Substitutions in an antibody Fv against the RimO TRAM domain

The target is the TRAM domain of ribosomal protein uS12 methylthiotransferase RimO from Lawsonia intracellularis: KNFVGKRLSLIVDNVHPEWPELYTGRAWFQAPEVDGMVYISGPNIKPGELIEADIMESHSYDLVALADS

The starting Fv is: VH: EVQLVQSGAEVKKPGESLKISCKGSGYNSPLYKDGWVRQMPGKGLEWMGLINNLLDKIEYSPSFQGQVTISADKSITTAYLQWSSLKASDTAMYYCARSTIIRKELRVSWGQGTLVTVSS VL: DIVMTQTPLSSPVTLGQPASISCRSSQSLQLSSGKNSLSWLQQRPGQPPRLLIYEGSKRASGVPDRFSGSGAGTDFTLKISRVEAEDVGVYYCMQKLRYPLTFGGGTKVEIK

Folding the sequences together gives this model.
Amino acid sequence: KNFVGKRLSLIVDNVHPEWPELYTGRAWFQAPEVDGMVYISGPNIKPGELIEADIMESHSYDLVALADS
Amino acid sequence: EVQLVQSGAEVKKPGESLKISCKGSGYNSPLYKDGWVRQMPGKGLEWMGLINNLLDKIEYSPSFQGQVTISADKSITTAYLQWSSLKASDTAMYYCARSTIIRKELRVSWGQGTLVTVSS
Amino acid sequence: DIVMTQTPLSSPVTLGQPASISCRSSQSLQLSSGKNSLSWLQQRPGQPPRLLIYEGSKRASGVPDRFSGSGAGTDFTLKISRVEAEDVGVYYCMQKLRYPLTFGGGTKVEIK
């Protein structure tokens, strides 16, 4: 399924252990086949938040998302 | 597999400018960052800074802030390290390293190094 | 800045014997997830560095299983179970928790 160009609600889990200021998270229940990681970048991101972000890239089962500034 | 090819060795005089390059080939993803590392002769590794491809954001080590300029041209997947006025103390090997994440695995590729020699 | 301290500075080792390298950070590198933002690099003579271990204990692709990383928080260890001639070089720890990224001072492994 192609999510690139769509805006999704994401749950922010943690900052990435190898990449400061890059966050990992999960997509909402409406996309259950996306059980890989969502890599989230943008301002004012905190673990535990539910945020909205634009999907910029899809890679196998993982997504790259950019949150609004 | 990502491959990084750096520009060739340079012999320069103090006061001259220099821009060295690190060109990536292979896998392309917007999720990568290109870092620069200095190694002075006989010494250890020093992190100089990086450019984050996704955010177009540059992070500098405080030791190198204002001493060099890091930049990139994403259209040719190339990162740059630049001095406006070289000093003899800039004599060193300079490495670039590209970090990316593929299928949740960290992948780091290193360039072959660019030897910069600054002497009168 | 997070200071990384490595010991020993030099580790001469008989072929086939184990080597152990210690790395200590000035601040905890452990995230709330339990993961540690610590990498180990190998630099063979005349070559660029190479990633060996990331997240404290995960081997990078293509790295032999004689290399292992352990530890958490502020204390980390790289072990080579049976040193081979190709393992000669300098090993660096590197923290990736916070900018600026910082390296340890290096540990030279050599055959005696």

The site centres on a target loop running from H16 to L22, with further contacts around Y39, S41 and the stretch from M56 to L66. Numbering is sequential along each chain; binder residues are marked VH or VL, and unmarked residues are the target's. All structures and effects here come from computation, not measurement.

What does K to R at position 96 of VL do? It is predicted to be harmless, and the starting design remains the running best. This CDR-L3 arginine keeps lysine's salt bridge to E18 and adds a hydrogen bond to its backbone, without evident benefit.

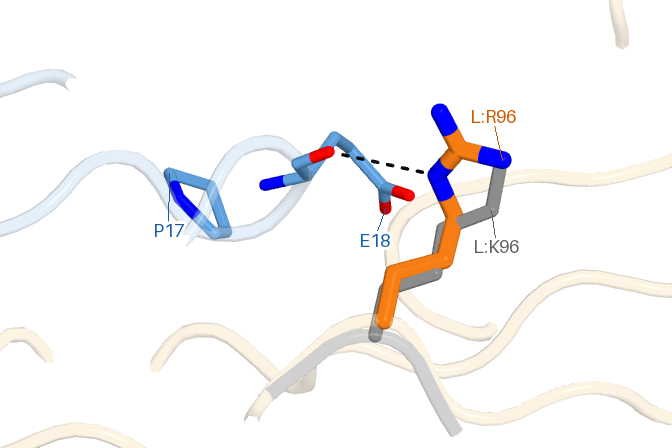
VL K to R at position 96 beside P17 and E18, with the old side chain gray, the new orange and target residues blue. These views use one predicted model apiece and draw its polar contacts as dashes; a bond that most other predictions lack is treated as absent in the text.

What about Y to L at position 27 with Y to I at position 32, both in VH? The pair is predicted to be neutral and is not kept. VH L27 loses tyrosine's hydrogen bond and packing with H59, but its CDR-H1 neighbours take up that histidine, perhaps compensating. VH position 32 only grazes W19 either way.

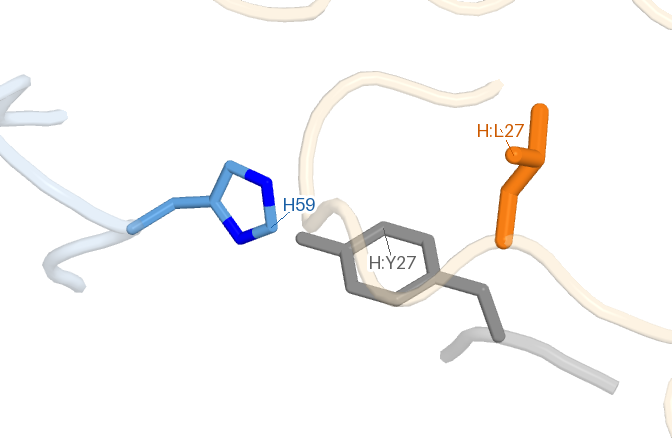
VH Y to L at position 27, with target H59.

How does K to A at VH position 33 fare alongside L to W at VL position 101? Predicted stability hardly moves, so neither is retained. Alanine still rests against W19, and the tryptophan now reaches it too, while VH L31 loses contact with W19 and L22.

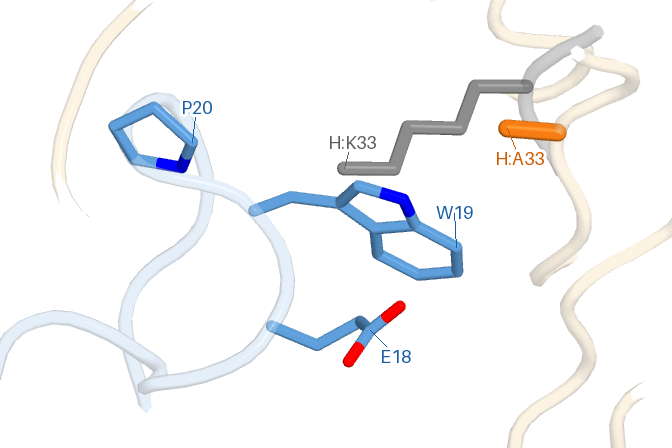
VH K to A at position 33, near target E18, W19 and P20.

And K to L at VH position 33 alone? This is predicted to be harmless, leaving the running best unchanged. Leucine lies against W19 as lysine does, suggesting that this contact needs no positive charge.

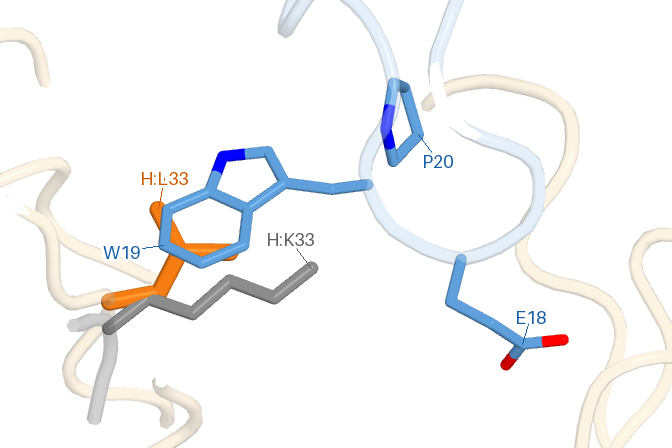
VH K to L at position 33, near target E18, W19 and P20.

What follows from K to E at VH position 57? It is predicted to destabilize the complex and is dropped. The CDR-H2 lysine forms a salt bridge with E21. The mutant's placement is uncertain, but repulsion is plausible, especially with VH E59 already near E21.

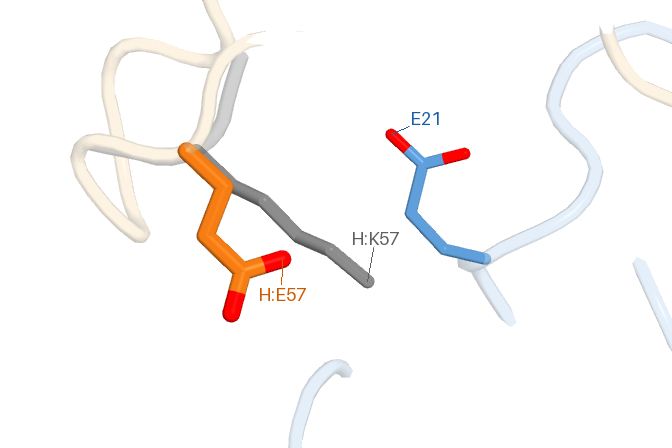
VH K to E at position 57, with target E21.

What happens with K to A at position 33 and L to F at position 106, both in VH? Together they are predicted to stabilize the complex, and the mutant becomes the running best. Alanine keeps the W19 contact, which VH S99 now shares. In CDR-H3, phenylalanine reaches H16 as well as E18, although VH I101 loses H16. This pair alone cannot show which substitution matters.

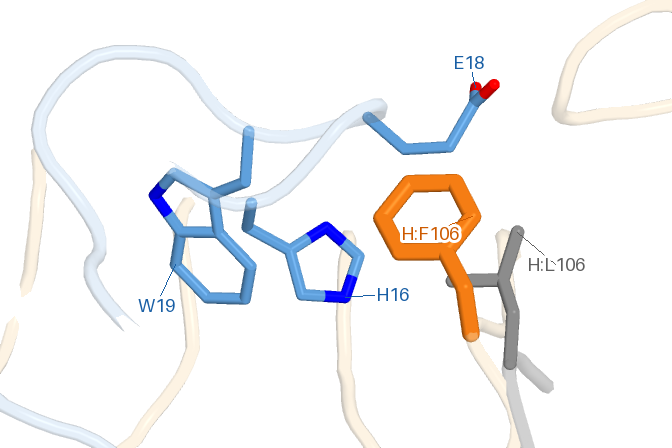
VH L to F at position 106, among target H16, E18 and W19.

How do S to Q at position 33 and E to Y at position 55 of VL compare? They are predicted to be harmful and are discarded. Glutamine meets N14 more fully than serine, and tyrosine adds a hydrogen bond to H16 while holding P17 and E18. However, VH I101 leaves W19 and VH L54 leaves S41, losses that may outweigh those gains.

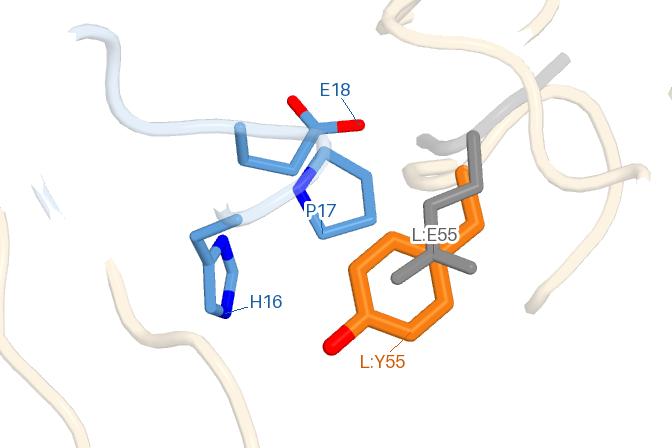
VL E to Y at position 55, with target H16, P17 and E18.

What does K to G at VH position 104 bring? It is predicted to be helpful and joins the running best. Lysine's packing against D62 gives way to a backbone hydrogen bond, and VH I101 gains H16 and L22. Glycine's flexibility may let CDR-H3 settle more closely.

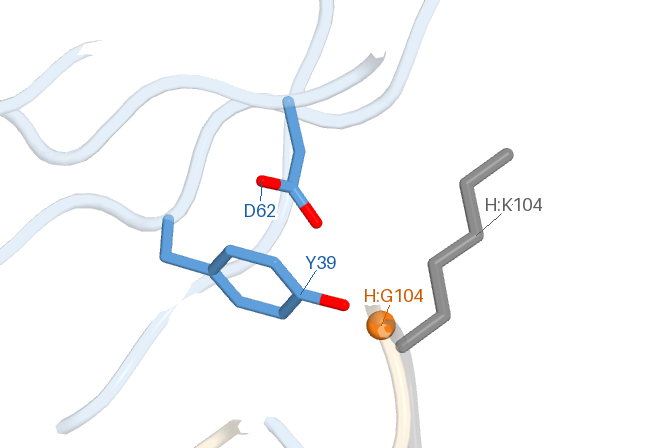
VH K to G at position 104, with target Y39 and D62.

What about K to T at VL position 96? The predicted effect is neutral, and lysine stays. Threonine gives up the salt bridge but still touches E18 and hydrogen-bonds to the P17 backbone, so the charge appears dispensable.

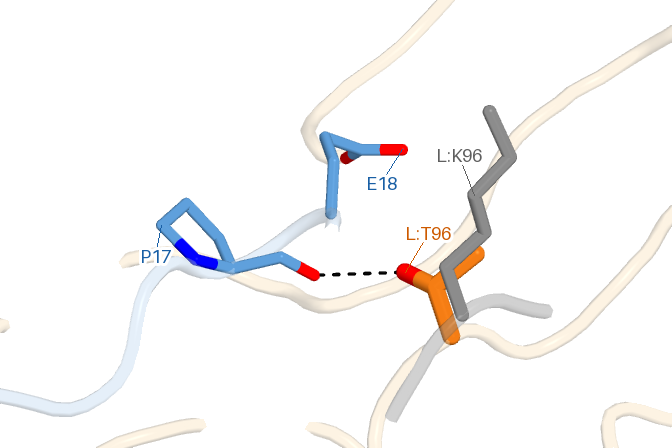
VL K to T at position 96, beside target P17 and E18.

How does A to R at VH position 33 combine with S to D at VL position 33? The combination is predicted to destabilize the complex and is set aside. Arginine hydrogen-bonds to the E18 backbone and aspartate to N14. Meanwhile, packing is lost between VH S99 and W19, VH I101 and H16, and VH L54 and L66.

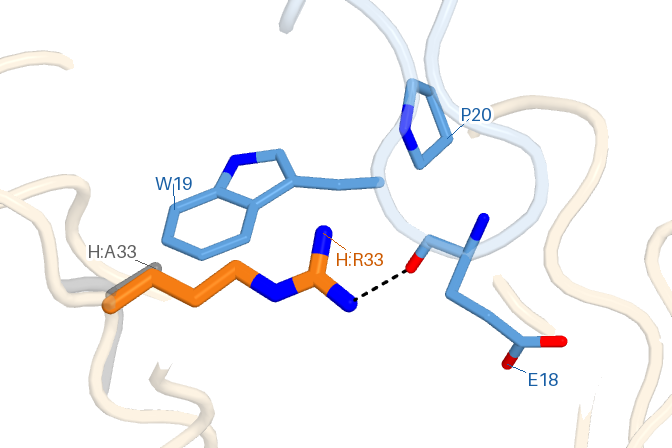
VH A to R at position 33, near target E18, W19 and P20.

What comes of Y to F at VL position 99? It is predicted to be harmful, so tyrosine remains. Both rings lie against P20 and E21, but only tyrosine can hydrogen-bond to the P20 backbone, which probably explains the difference.

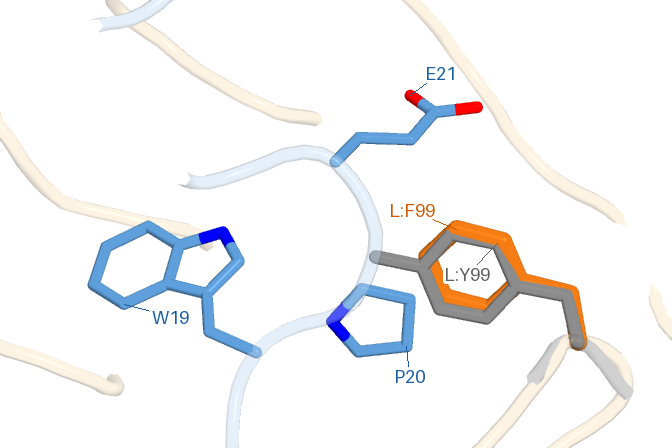
VL Y to F at position 99, with target W19, P20 and E21.

What does A to R at VH position 33 do by itself? It is predicted to destabilize the complex and is rejected. The E18 backbone bond appears again, with the same packing losses at W19, H16 and L66. Arginine thus needs no partner to do harm; its bulky charged tip may disturb neighbouring contacts.

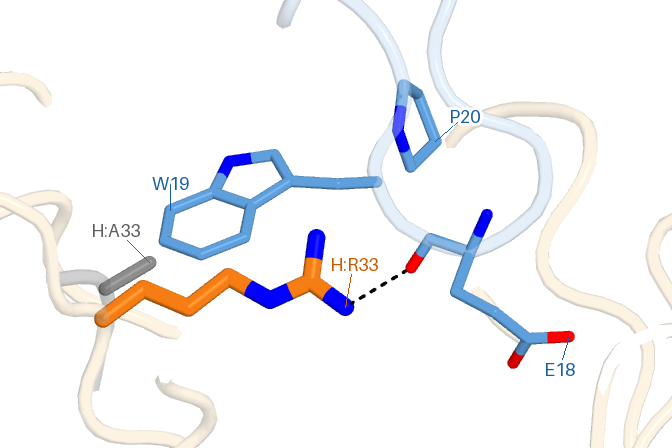
VH A to R at position 33, with target E18, W19 and P20.

And Y to F at VH position 32? This mutant is predicted to be harmful and goes no further. Either ring merely brushes W19, while VH I101 loses L22 and VH F106 loses a contact it now has with W19. Direct contacts do not explain the result, particularly as isoleucine is tolerated here in an earlier pair.

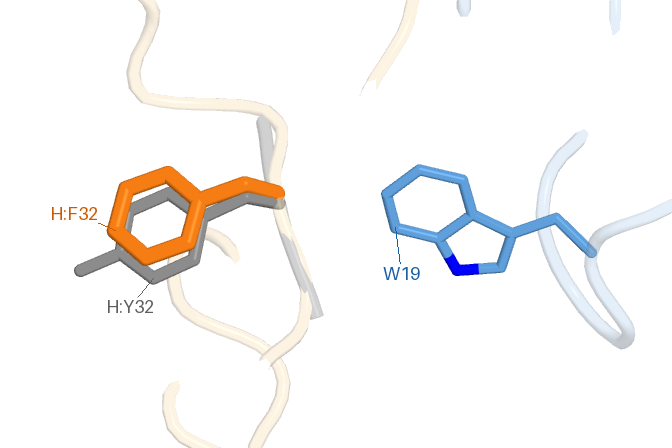
VH Y to F at position 32, with target W19.

How does P to I at VH position 30 fare? It is predicted to stabilize the complex and is carried forward. Proline touches only E57, whereas isoleucine covers M56 too and makes a backbone hydrogen bond to E57. Both the larger hydrophobic side chain and the backbone NH, which proline lacks, may contribute.

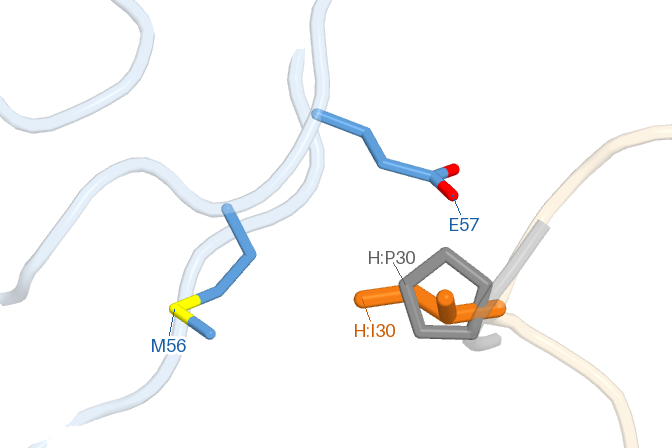
VH P to I at position 30, beside target M56 and E57.

What happens with F to L at VH position 106? The reversal is predicted to be harmful, and phenylalanine stays. Leucine keeps E18 but loses H16 and W19. This isolates a benefit from phenylalanine, plausibly its ring packing against those aromatic side chains.

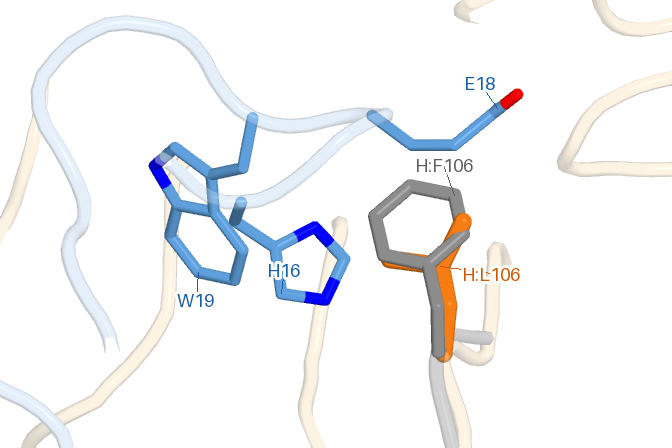
VH F to L at position 106, among target H16, E18 and W19.

What if I to L at position 30 accompanies F to L at position 106 in VH? The pair is predicted to destabilize the complex, so the running best stands. VH L30 preserves isoleucine's contacts, while VH L106 again loses H16 and W19, making it the likelier cause.

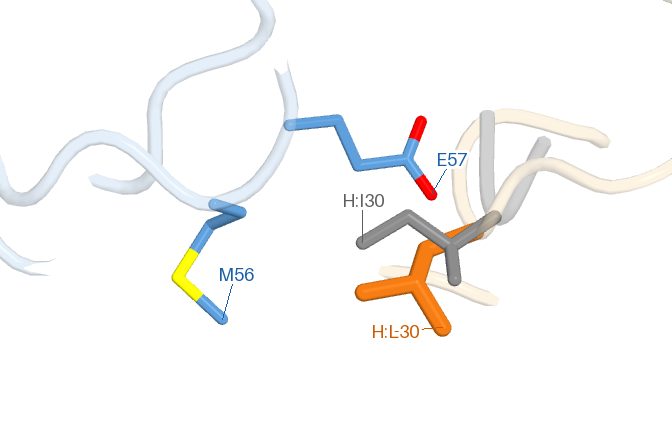
VH I to L at position 30, beside target M56 and E57.

What about I to P at VH position 30 with S to N at VL position 33? This is predicted to be harmful and is not adopted. Proline forfeits the M56 contact and the backbone bond to E57, and VH I101 loses H16 and W19. Asparagine, like serine, scarcely reaches N14, so proline is the more probable cause.

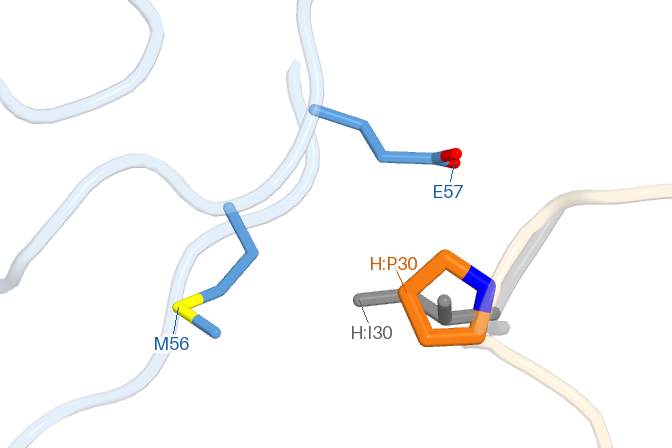
VH I to P at position 30, beside target M56 and E57.

The overall best design carries P to I at position 30, K to A at 33, K to G at 104 and L to F at 106, all in VH, and is predicted to form a far more stable complex than the start: VH: EVQLVQSGAEVKKPGESLKISCKGSGYNSILYADGWVRQMPGKGLEWMGLINNLLDKIEYSPSFQGQVTISADKSITTAYLQWSSLKASDTAMYYCARSTIIRGEFRVSWGQGTLVTVSS VL: DIVMTQTPLSSPVTLGQPASISCRSSQSLQLSSGKNSLSWLQQRPGQPPRLLIYEGSKRASGVPDRFSGSGAGTDFTLKISRVEAEDVGVYYCMQKLRYPLTFGGGTKVEIK

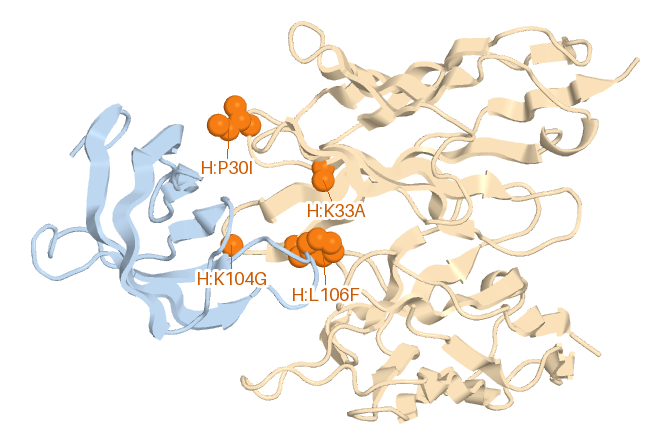
The whole final complex, with the target pale blue, the binder pale orange and side chains that differ from the start as orange spheres.

What does this target want from a binder? The predictions favor hydrophobic packing around H16 and W19, supplied by an aromatic ring at VH 106 alongside VH L31 and VH I101. They also favor an aliphatic residue at VH 30 that reaches M56 and bonds to E57 through its backbone, and glycine at VH 104, while alanine is sufficient at VH 33. Among polar contacts, they support keeping VH K57 opposite E21 and the VL Y99 hydroxyl at P20; VL 96 accepts lysine, arginine or threonine.

They disfavor proline at VH 30, phenylalanine at VH 32, arginine at VH 33, glutamate at VH 57 and leucine at VH 106. Extra side-chain hydrogen bonds are not predicted to pay when packing on H16 or W19 is lost with them.